The target is a protein of the gluconate 2-dehydrogenase subunit 3 family from Chthonomonas, and the chain modelled here may be only one domain of it.

Target sequence: MTNDAAPLFNALQWQTLCALADTVIPADDYPSATEAGVDRYLIRIFSTDLRGQLTTYRLCLDLLNEEVELLHGASFPNLSAEQREDVLTRLERGQHALTWPLHPGHFLQRLYHLVAEGYYSDPGNGGNRDAISWKMIGFEVTA

The starting binder was a nanobody of 113 residues, numbered sequentially along the chain rather than by an antibody scheme.

Starting binder sequence: DVQLVESGGGLVQPGGSLRLSCAASESIFSGNSMAWYRQGPGEQRELVAVIPDEGLGYYADSVKGRFTISRDNAKNMVYLLMSNLRPEDTAVYYCNRLAGRPWGQGTQVTVSS

Predicted starting complex, target first:
Amino acid sequence: MTNDAAPLFNALQWQTLCALADTVIPADDYPSATEAGVDRYLIRIFSTDLRGQLTTYRLCLDLLNEEVELLHGASFPNLSAEQREDVLTRLERGQHALTWPLHPGHFLQRLYHLVAEGYYSDPGNGGNRDAISWKMIGFEVTA
Amino acid sequence: DVQLVESGGGLVQPGGSLRLSCAASESIFSGNSMAWYRQGPGEQRELVAVIPDEGLGYYADSVKGRFTISRDNAKNMVYLLMSNLRPEDTAVYYCNRLAGRPWGQGTQVTVSS
């Protein structure tokens, strides 16, 4: 799988950010965040409105993976769904081994908000690869 | 194809100082947060200091006020100035980008009277 977000994020950072998005909105009766195009939304927003926050996001994604390495000997994308949820719950509660530049819970809250924005955005924003989420949430795009 | 070289370790008395250096390849260094880690005997590797590509370094509580991380982006170098060293600072010190693999060989710091 190529890194569609270069040079914004390196391959592990990008895989981690996508895995986080799919943890926030997993697939079930509806598509997951990345199946609905949140990955394209994130590329767009970090290229524009959030360009000034790239250093912070890169740093926090790397720290998240160091925390996961300490807990599980793995990277976040390689964790099970249950392990991912446990790690995120720990970080939300300020339970972390490493020194972070900001409270990890605040980082996660901002990330959850971005994922939701990308998921429920208009198809023209790059947040929806197909119209399936529009139909499922009762919003229809007219030709 | 050596990508990380740590140096500057040695034997020093409590209260002493050392300056560690790290030469990194462009691919490891450019655009990345760089960090120093340490691993004591029988312990897990711990993060000691981080310096982002732009901005100030930050530190684990155990070394705040005693250690200073810096970087020279023109030379792809990272440094760790360690002062007021204590026996518990004894470890192999490693440099890498955050979440980076593989590790270099590290440089041994021994603080002993």

Every structure and every binding outcome described here was computed from modelled complexes; none was measured.

In its starting pose, the nanobody sat against a helical stretch of the target running from L59 to E69, and reached over to a nearby loop, L98 to W100. Two framework residues took part: the binder's Y37 hydrogen-bonded to the target's E66 and packed against it, while L47 packed on the target's own L98. From CDR2, Y58 lay against the target's L59, T99 and W100. CDR3 supplied the rest. The binder's L98 packed on D62 and L63, A99 packed on D62 and made a backbone hydrogen bond to E66, and R101 formed a salt bridge with E69. So the surface mixed greasy residues with a run of acids, and the binder met both. This was the first reference, against which edits were compared.

The first design carried V50S/Y58M/A99F. Computationally, the binder with these edits bound far less favorably than the reference, which was kept. In CDR2, V50 had only grazed the target's L59, while Y58 had packed on L59, T99 and W100; in CDR3, A99 had sat close to D62 and E66. The model settled on no reliable pose for the variant, so there were no new contacts to read. One possible reason is that phenylalanine was too bulky where alanine had fitted, but the three edits were not separated.

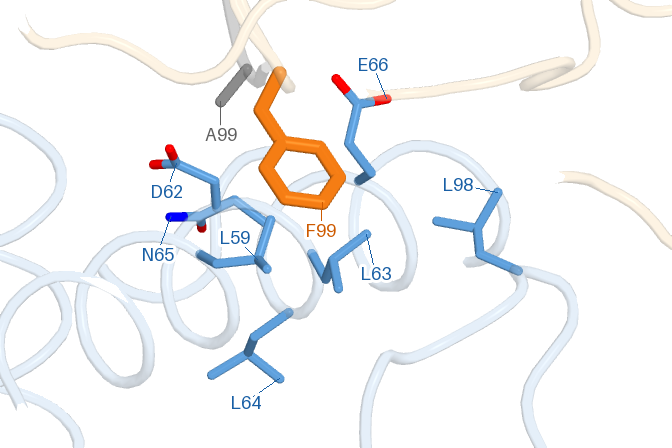
Close-up of A99F laid onto the earlier design's pose, with the old side chain in gray, the new one in orange and target residues including L59, D62, L63 and E66 in blue. These views use one predicted model apiece and draw its polar contacts as dashes; the description keeps to bonds found in a majority of the models.

The next design changed one CDR2 residue, P52G. Think of P52G as a large predicted downgrade to binding; the reference stayed in place. P52 had made only slight contact with the target's T55, and the variant gave no trustworthy pose. Since so little direct contact was at stake, the loss may have come from the loop itself, glycine being far more flexible than proline.

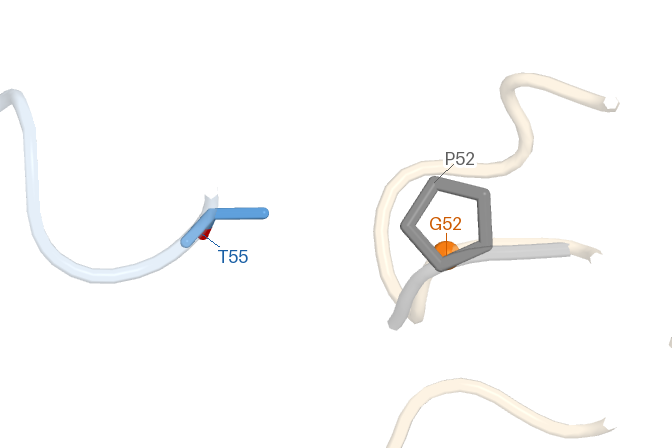
Close-up of P52G laid onto the earlier design's pose, with the target's T55.

Then came G31L/L56S/Y58I, one edit in CDR1 and two in CDR2. With G31L/L56S/Y58I, the binder was expected to bind much more tightly, and it became the new reference. G31 had just brushed the target's R58; L31 packed on F9 and N10 and made a backbone hydrogen bond to Q13. I58 packed on T99 and P101, where Y58 had touched L59, T99 and W100. Position 56 had no steady target contact before or after. Elsewhere, the binder's S33 gained hydrogen bonds to D62, while A99 lost its packing there. The added greasy contact from L31 may have helped, but the edits came together and the credit cannot be divided.

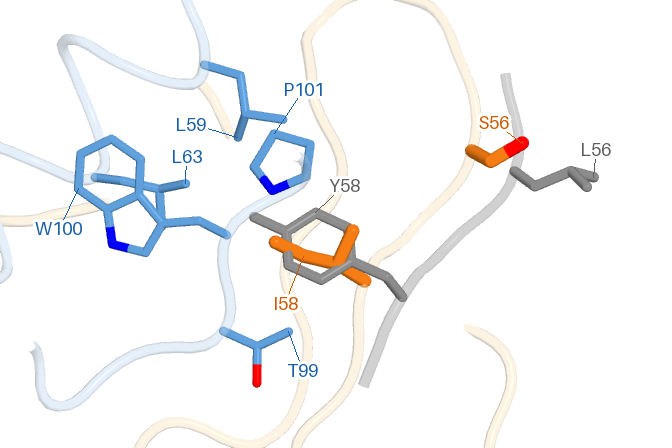
Close-up of Y58I and L56S, with the target's L59, L63, T99, W100 and P101.

G57A followed, a single edit in CDR2. For the G57A variant, predicted affinity for the target relative to the reference rose by a large margin, so alanine was carried forward in its turn. Neither G57 nor A57 touched the target steadily. Around it, though, the binder's D53 gained a hydrogen bond to T55 and A99 packed on D62 again, while L31 gave up its contacts with F9, N10 and Q13. Alanine is less flexible than glycine, so it may have steadied the loop; the contacts alone do not prove that.

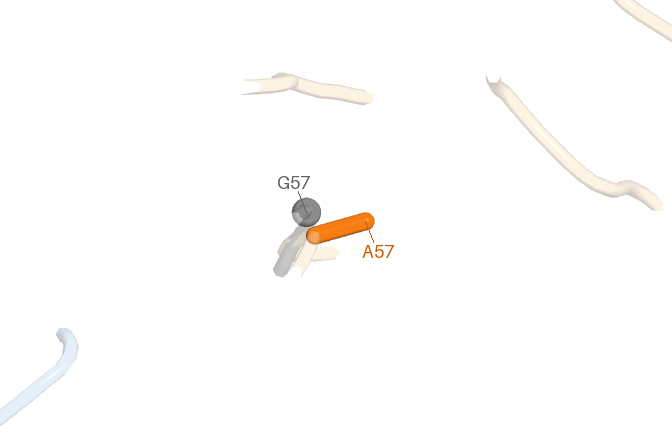
Close-up of G57A, where no target residue is close enough to be drawn.

On this new reference, the next design combined N32M/E54Y/I58K. Computationally, the binder carrying N32M/E54Y/I58K bound far less favorably than the reference, which did not change. N32 in CDR1 had hydrogen-bonded to the target's N10, E54 in CDR2 had packed on T55, and I58 had packed on L59, T99 and P101. No dependable pose emerged for the variant. A charged lysine was probably a poor replacement for isoleucine beside L59 and P101, though any of the three edits could have contributed.

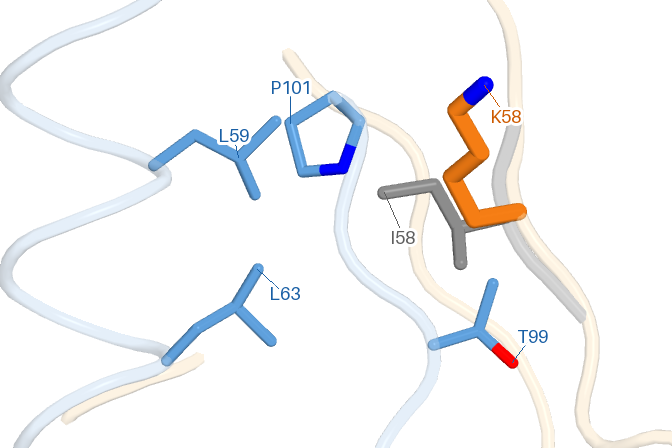
Close-up of I58K laid onto the earlier design's pose, with the target's L59, L63, T99 and P101.

L31I/N32I/L98Q put two edits in CDR1 and one in CDR3. Think of L31I/N32I/L98Q as another large predicted downgrade, with the reference retained. L31 by now only skimmed P7 and R58, but N32 held its hydrogen bond to N10, and the binder's L98 packed on D62, L63 and E66. The variant's pose was too uncertain to interpret. Isoleucine cannot make a side-chain hydrogen bond as asparagine can, and glutamine is more polar than leucine; either change may have hurt.

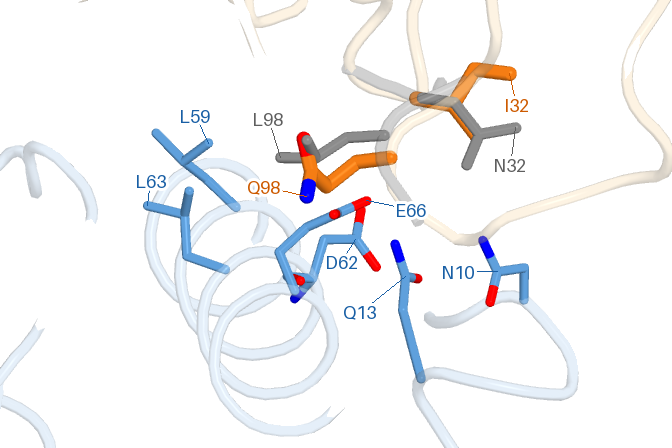
Close-up of L98Q and N32I laid onto the earlier design's pose, with target residues including N10, D62, L63 and E66.

The next design was L31F/P52T/E54D. With L31F/P52T/E54D, the binder was expected to bind less tightly, a plain loss rather than a large one, and the reference held. Here the pose could be read, and it showed more contact, not less: F31 packed on P7, F9, N10 and R58, T52 packed on T55 and L59, and D54 still packed on T55. The contacts therefore do not explain the drop, a reminder that more touching need not mean a better predicted binder.

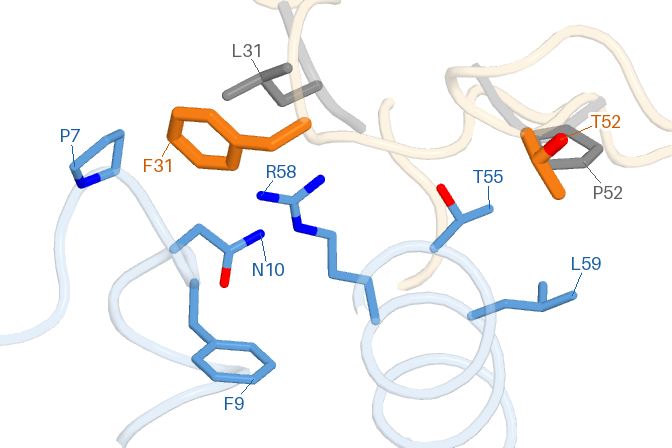
Close-up of L31F and P52T, with the target's P7, F9, N10, T55, R58 and L59.

I58H tested position 58 by itself. For the I58H variant, predicted affinity relative to the reference fell sharply, and isoleucine stayed. H58 still packed on L59 and P101 but lost T99, while the binder's P52 picked up packing on T55. Histidine is more polar than isoleucine, which may suit this largely greasy contact less well.

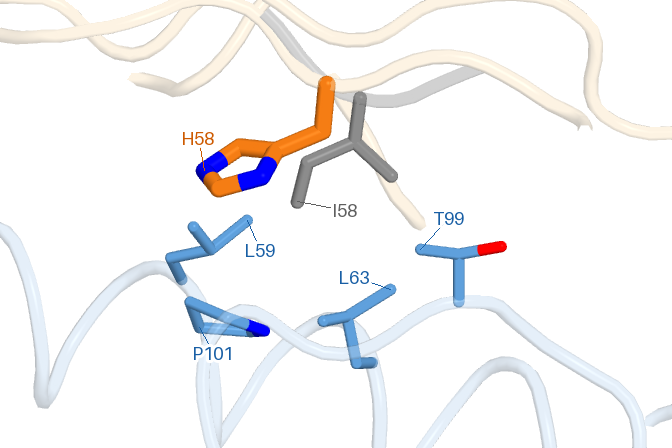
Close-up of I58H, with the target's L59, L63, T99 and P101.

Three CDR2 edits came next, D53E/A57G/I58N. Computationally, this binder compared very unfavorably with the reference, which remained the one to build on. D53 had hydrogen-bonded to T55 and I58 had packed on L59, T99 and P101, while A57 had touched nothing steadily. No firm pose came back. Polar asparagine may have been a poor match for the greasy contact at 58, but A57G also undid an earlier gain, so the cause stays shared.

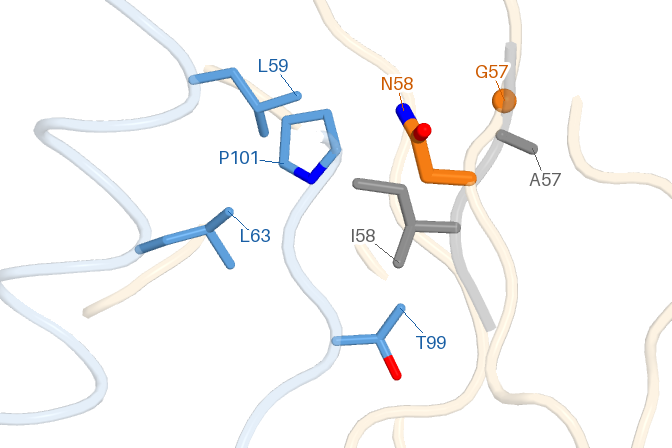
Close-up of I58N and A57G, with the target's L59, L63, T99 and P101.

In CDR1, S33W was tried alone. Think of S33W as a predicted downgrade to binding, and a large one; serine was kept. In the reference, S33 only grazed the target's L59. Tryptophan left the model without a pose worth trusting, perhaps because so large a side chain had no room there.

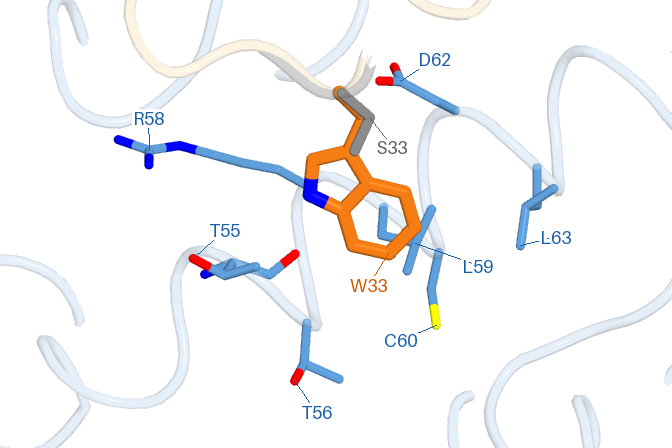
Close-up of S33W laid onto the earlier design's pose, with target residues including T55, R58, L59 and D62.

S33Y placed a different aromatic at the same position. With S33Y, the binder was expected to bind much less tightly, and the reference was unchanged. Again the light contact with L59 was replaced by no confidently placed one. Tyrosine can hydrogen-bond where tryptophan is mostly greasy, yet both failed in prediction, which fits size being the trouble.

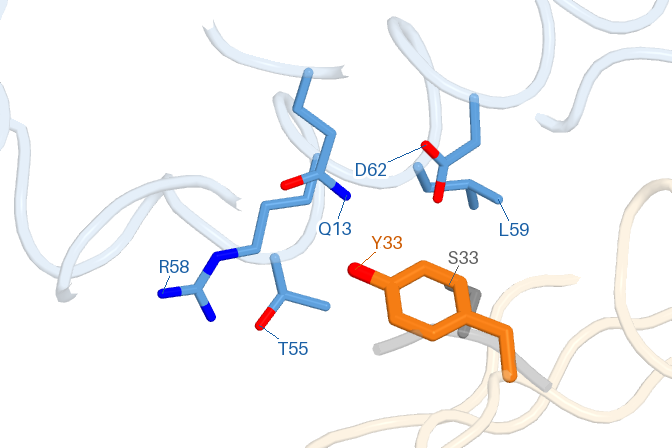
Close-up of S33Y, with the target's Q13, T55, R58, L59 and D62.

L98R changed the CDR3 leucine alone. For the L98R variant, predicted affinity relative to the reference fell by a large margin, and leucine remained. The binder's L98 had packed on D62, L63 and E66. With two acids so near, arginine might look attractive on charge, but the modelled pose lost its confidence. Opposite charge apparently did not make up for the lost greasy packing.

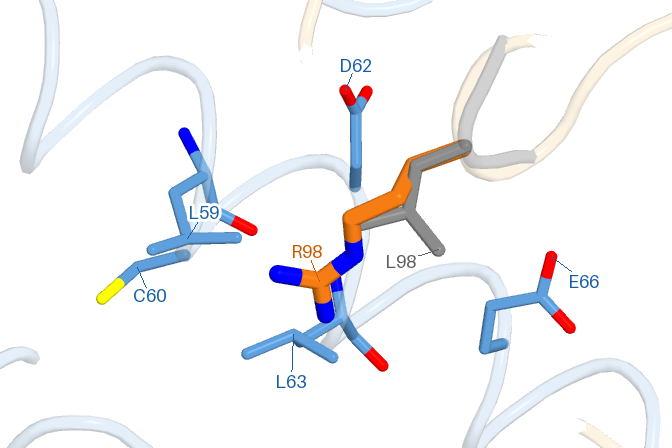
Close-up of L98R laid onto the earlier design's pose, with the target's L59, C60, D62, L63 and E66.

L31F now appeared without companions. Computationally, the binder carrying L31F bound far less favorably than the reference, so L31 was kept. F31 packed on R58, but the binder's D53 lost its hydrogen bond to T55. Phenylalanine's greater bulk may have disturbed the neighboring loop. The edit was enough to do harm by itself, and the earlier trio containing it had fared less badly.

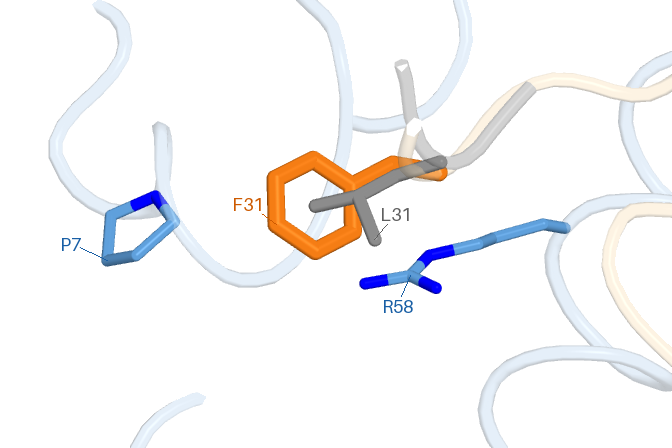
Close-up of L31F, with the target's P7 and R58.

I58D/R97D/R101K joined one CDR2 edit to two in CDR3. Think of I58D/R97D/R101K as a large downgrade in predicted binding; the reference carried on. I58 had its packing on L59, T99 and P101, R97 brushed N10, and R101 held the salt bridge with E69. The new pose was unreliable. Two added aspartates facing a surface already rich in acids could plausibly repel it, though lysine's part cannot be judged.

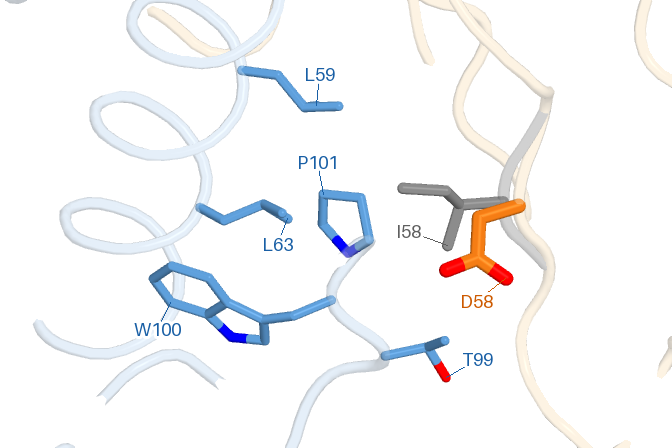
Close-up of I58D laid onto the earlier design's pose, with the target's L59, L63, T99, W100 and P101.

The next combination, L31V/I58L/L98Y, touched three greasy positions. With L31V/I58L/L98Y, the binder was expected to bind much less tightly, and none of the edits was adopted. L31 had skimmed P7 and R58, I58 had packed on L59, T99 and P101, and the binder's L98 on D62, L63 and E66. No convincing pose was found. Since all three replacements can pack, shape or size may matter as well as greasiness, but the trio hides which edit did the damage.

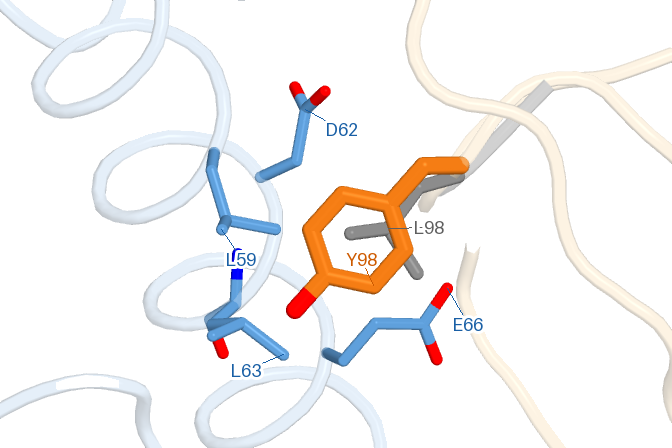
Close-up of L98Y laid onto the earlier design's pose, with the target's L59, D62, L63 and E66.

S33L/A99G/R101G spanned CDR1 and CDR3. For the S33L/A99G/R101G variant, predicted affinity relative to the reference dropped steeply, and the reference survived intact. S33 had only grazed L59, but A99 had packed on D62 with a backbone hydrogen bond to E66, and R101 had bridged to E69. The variant had no well-defined pose. Glycine has no charged side chain, so R101G necessarily removed the salt bridge, a likely but unisolated cause.

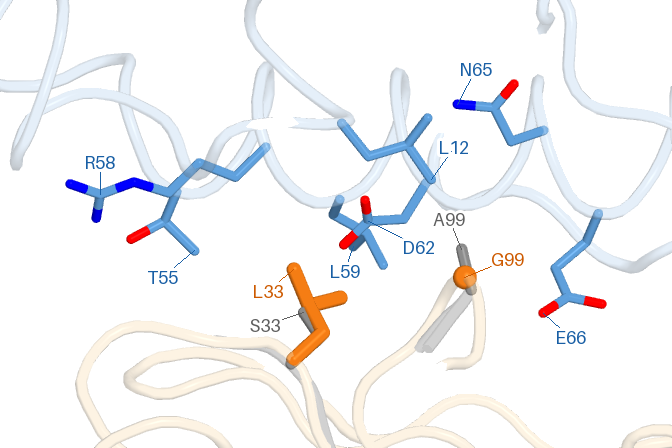
Close-up of A99G and S33L laid onto the earlier design's pose, with target residues including L12, T55, L59, D62 and E66.

L31Q/A99F/R101H again paired CDR1 with CDR3. Computationally, the binder carrying L31Q/A99F/R101H compared very poorly with the reference, which stood. The light touches of L31 on P7 and R58, the contacts of A99 with D62 and E66, and the salt bridge from R101 to E69 were all at stake, and no secure pose replaced them. Histidine is a weaker base than arginine, and phenylalanine is much larger than alanine; either could have contributed.

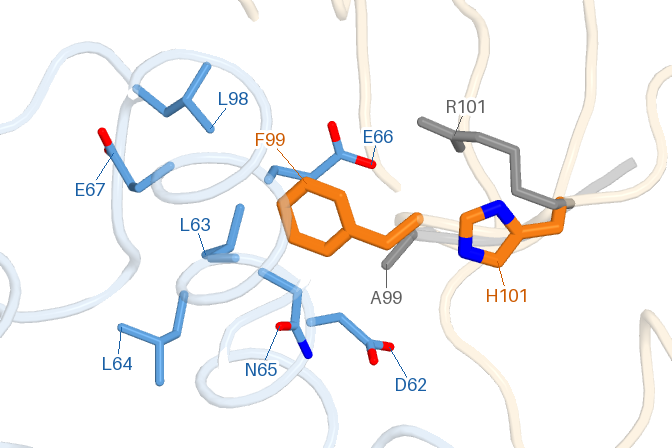
Close-up of A99F and R101H laid onto the earlier design's pose, with target residues including D62, L63, E66 and E67.

The best design overall was therefore the starting nanobody with G31L/L56S/G57A/Y58I, predicted to bind far better than the start.

Final binder sequence: DVQLVESGGGLVQPGGSLRLSCAASESIFSLNSMAWYRQGPGEQRELVAVIPDEGSAIYADSVKGRFTISRDNAKNMVYLLMSNLRPEDTAVYYCNRLAGRPWGQGTQVTVSS

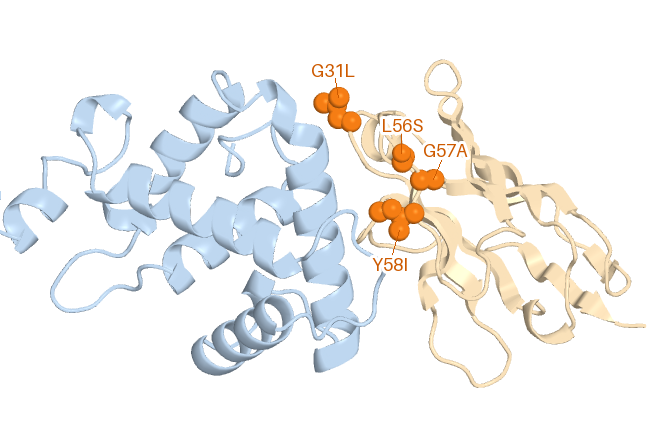
The whole final complex, with the target in pale blue, the binder in pale orange and the side chains that differ from the start as orange spheres.

What the predictions favor is a binder that meets both the greasy and the acidic parts of this surface. At position 58, isoleucine packed on the target's L59, T99 and P101. Histidine alone was predicted to be much worse there, and lysine, asparagine, aspartate and leucine all appeared in failed combinations. The binder's L98 belongs against D62, L63 and E66; arginine alone failed, and glutamine and tyrosine failed in company. R101 suits E69 through opposite charge, and every combination that replaced it lost heavily, even the one with lysine, though it was never tested alone.

Small residues matter too. S33 did not tolerate tryptophan or tyrosine in the models, and A99, beside D62 and E66, is best left alone, with the doubt that its edits always came with others. P52 should not become glycine. A57 helped without touching the target, so loop residues deserve care even when they make no contact. L31 is preferable to phenylalanine, while N32 and D53 are worth keeping for their hydrogen bonds to N10 and T55, a more tentative lesson because their replacements were never isolated. The framework's Y37, bonded to E66, and L47, packed on the target's L98, were never varied, so their value is inferred from contacts alone. Above all, avoid bulk at 33, polar or charged groups at 58, and giving up leucine at 98 in the hope that charge will compensate.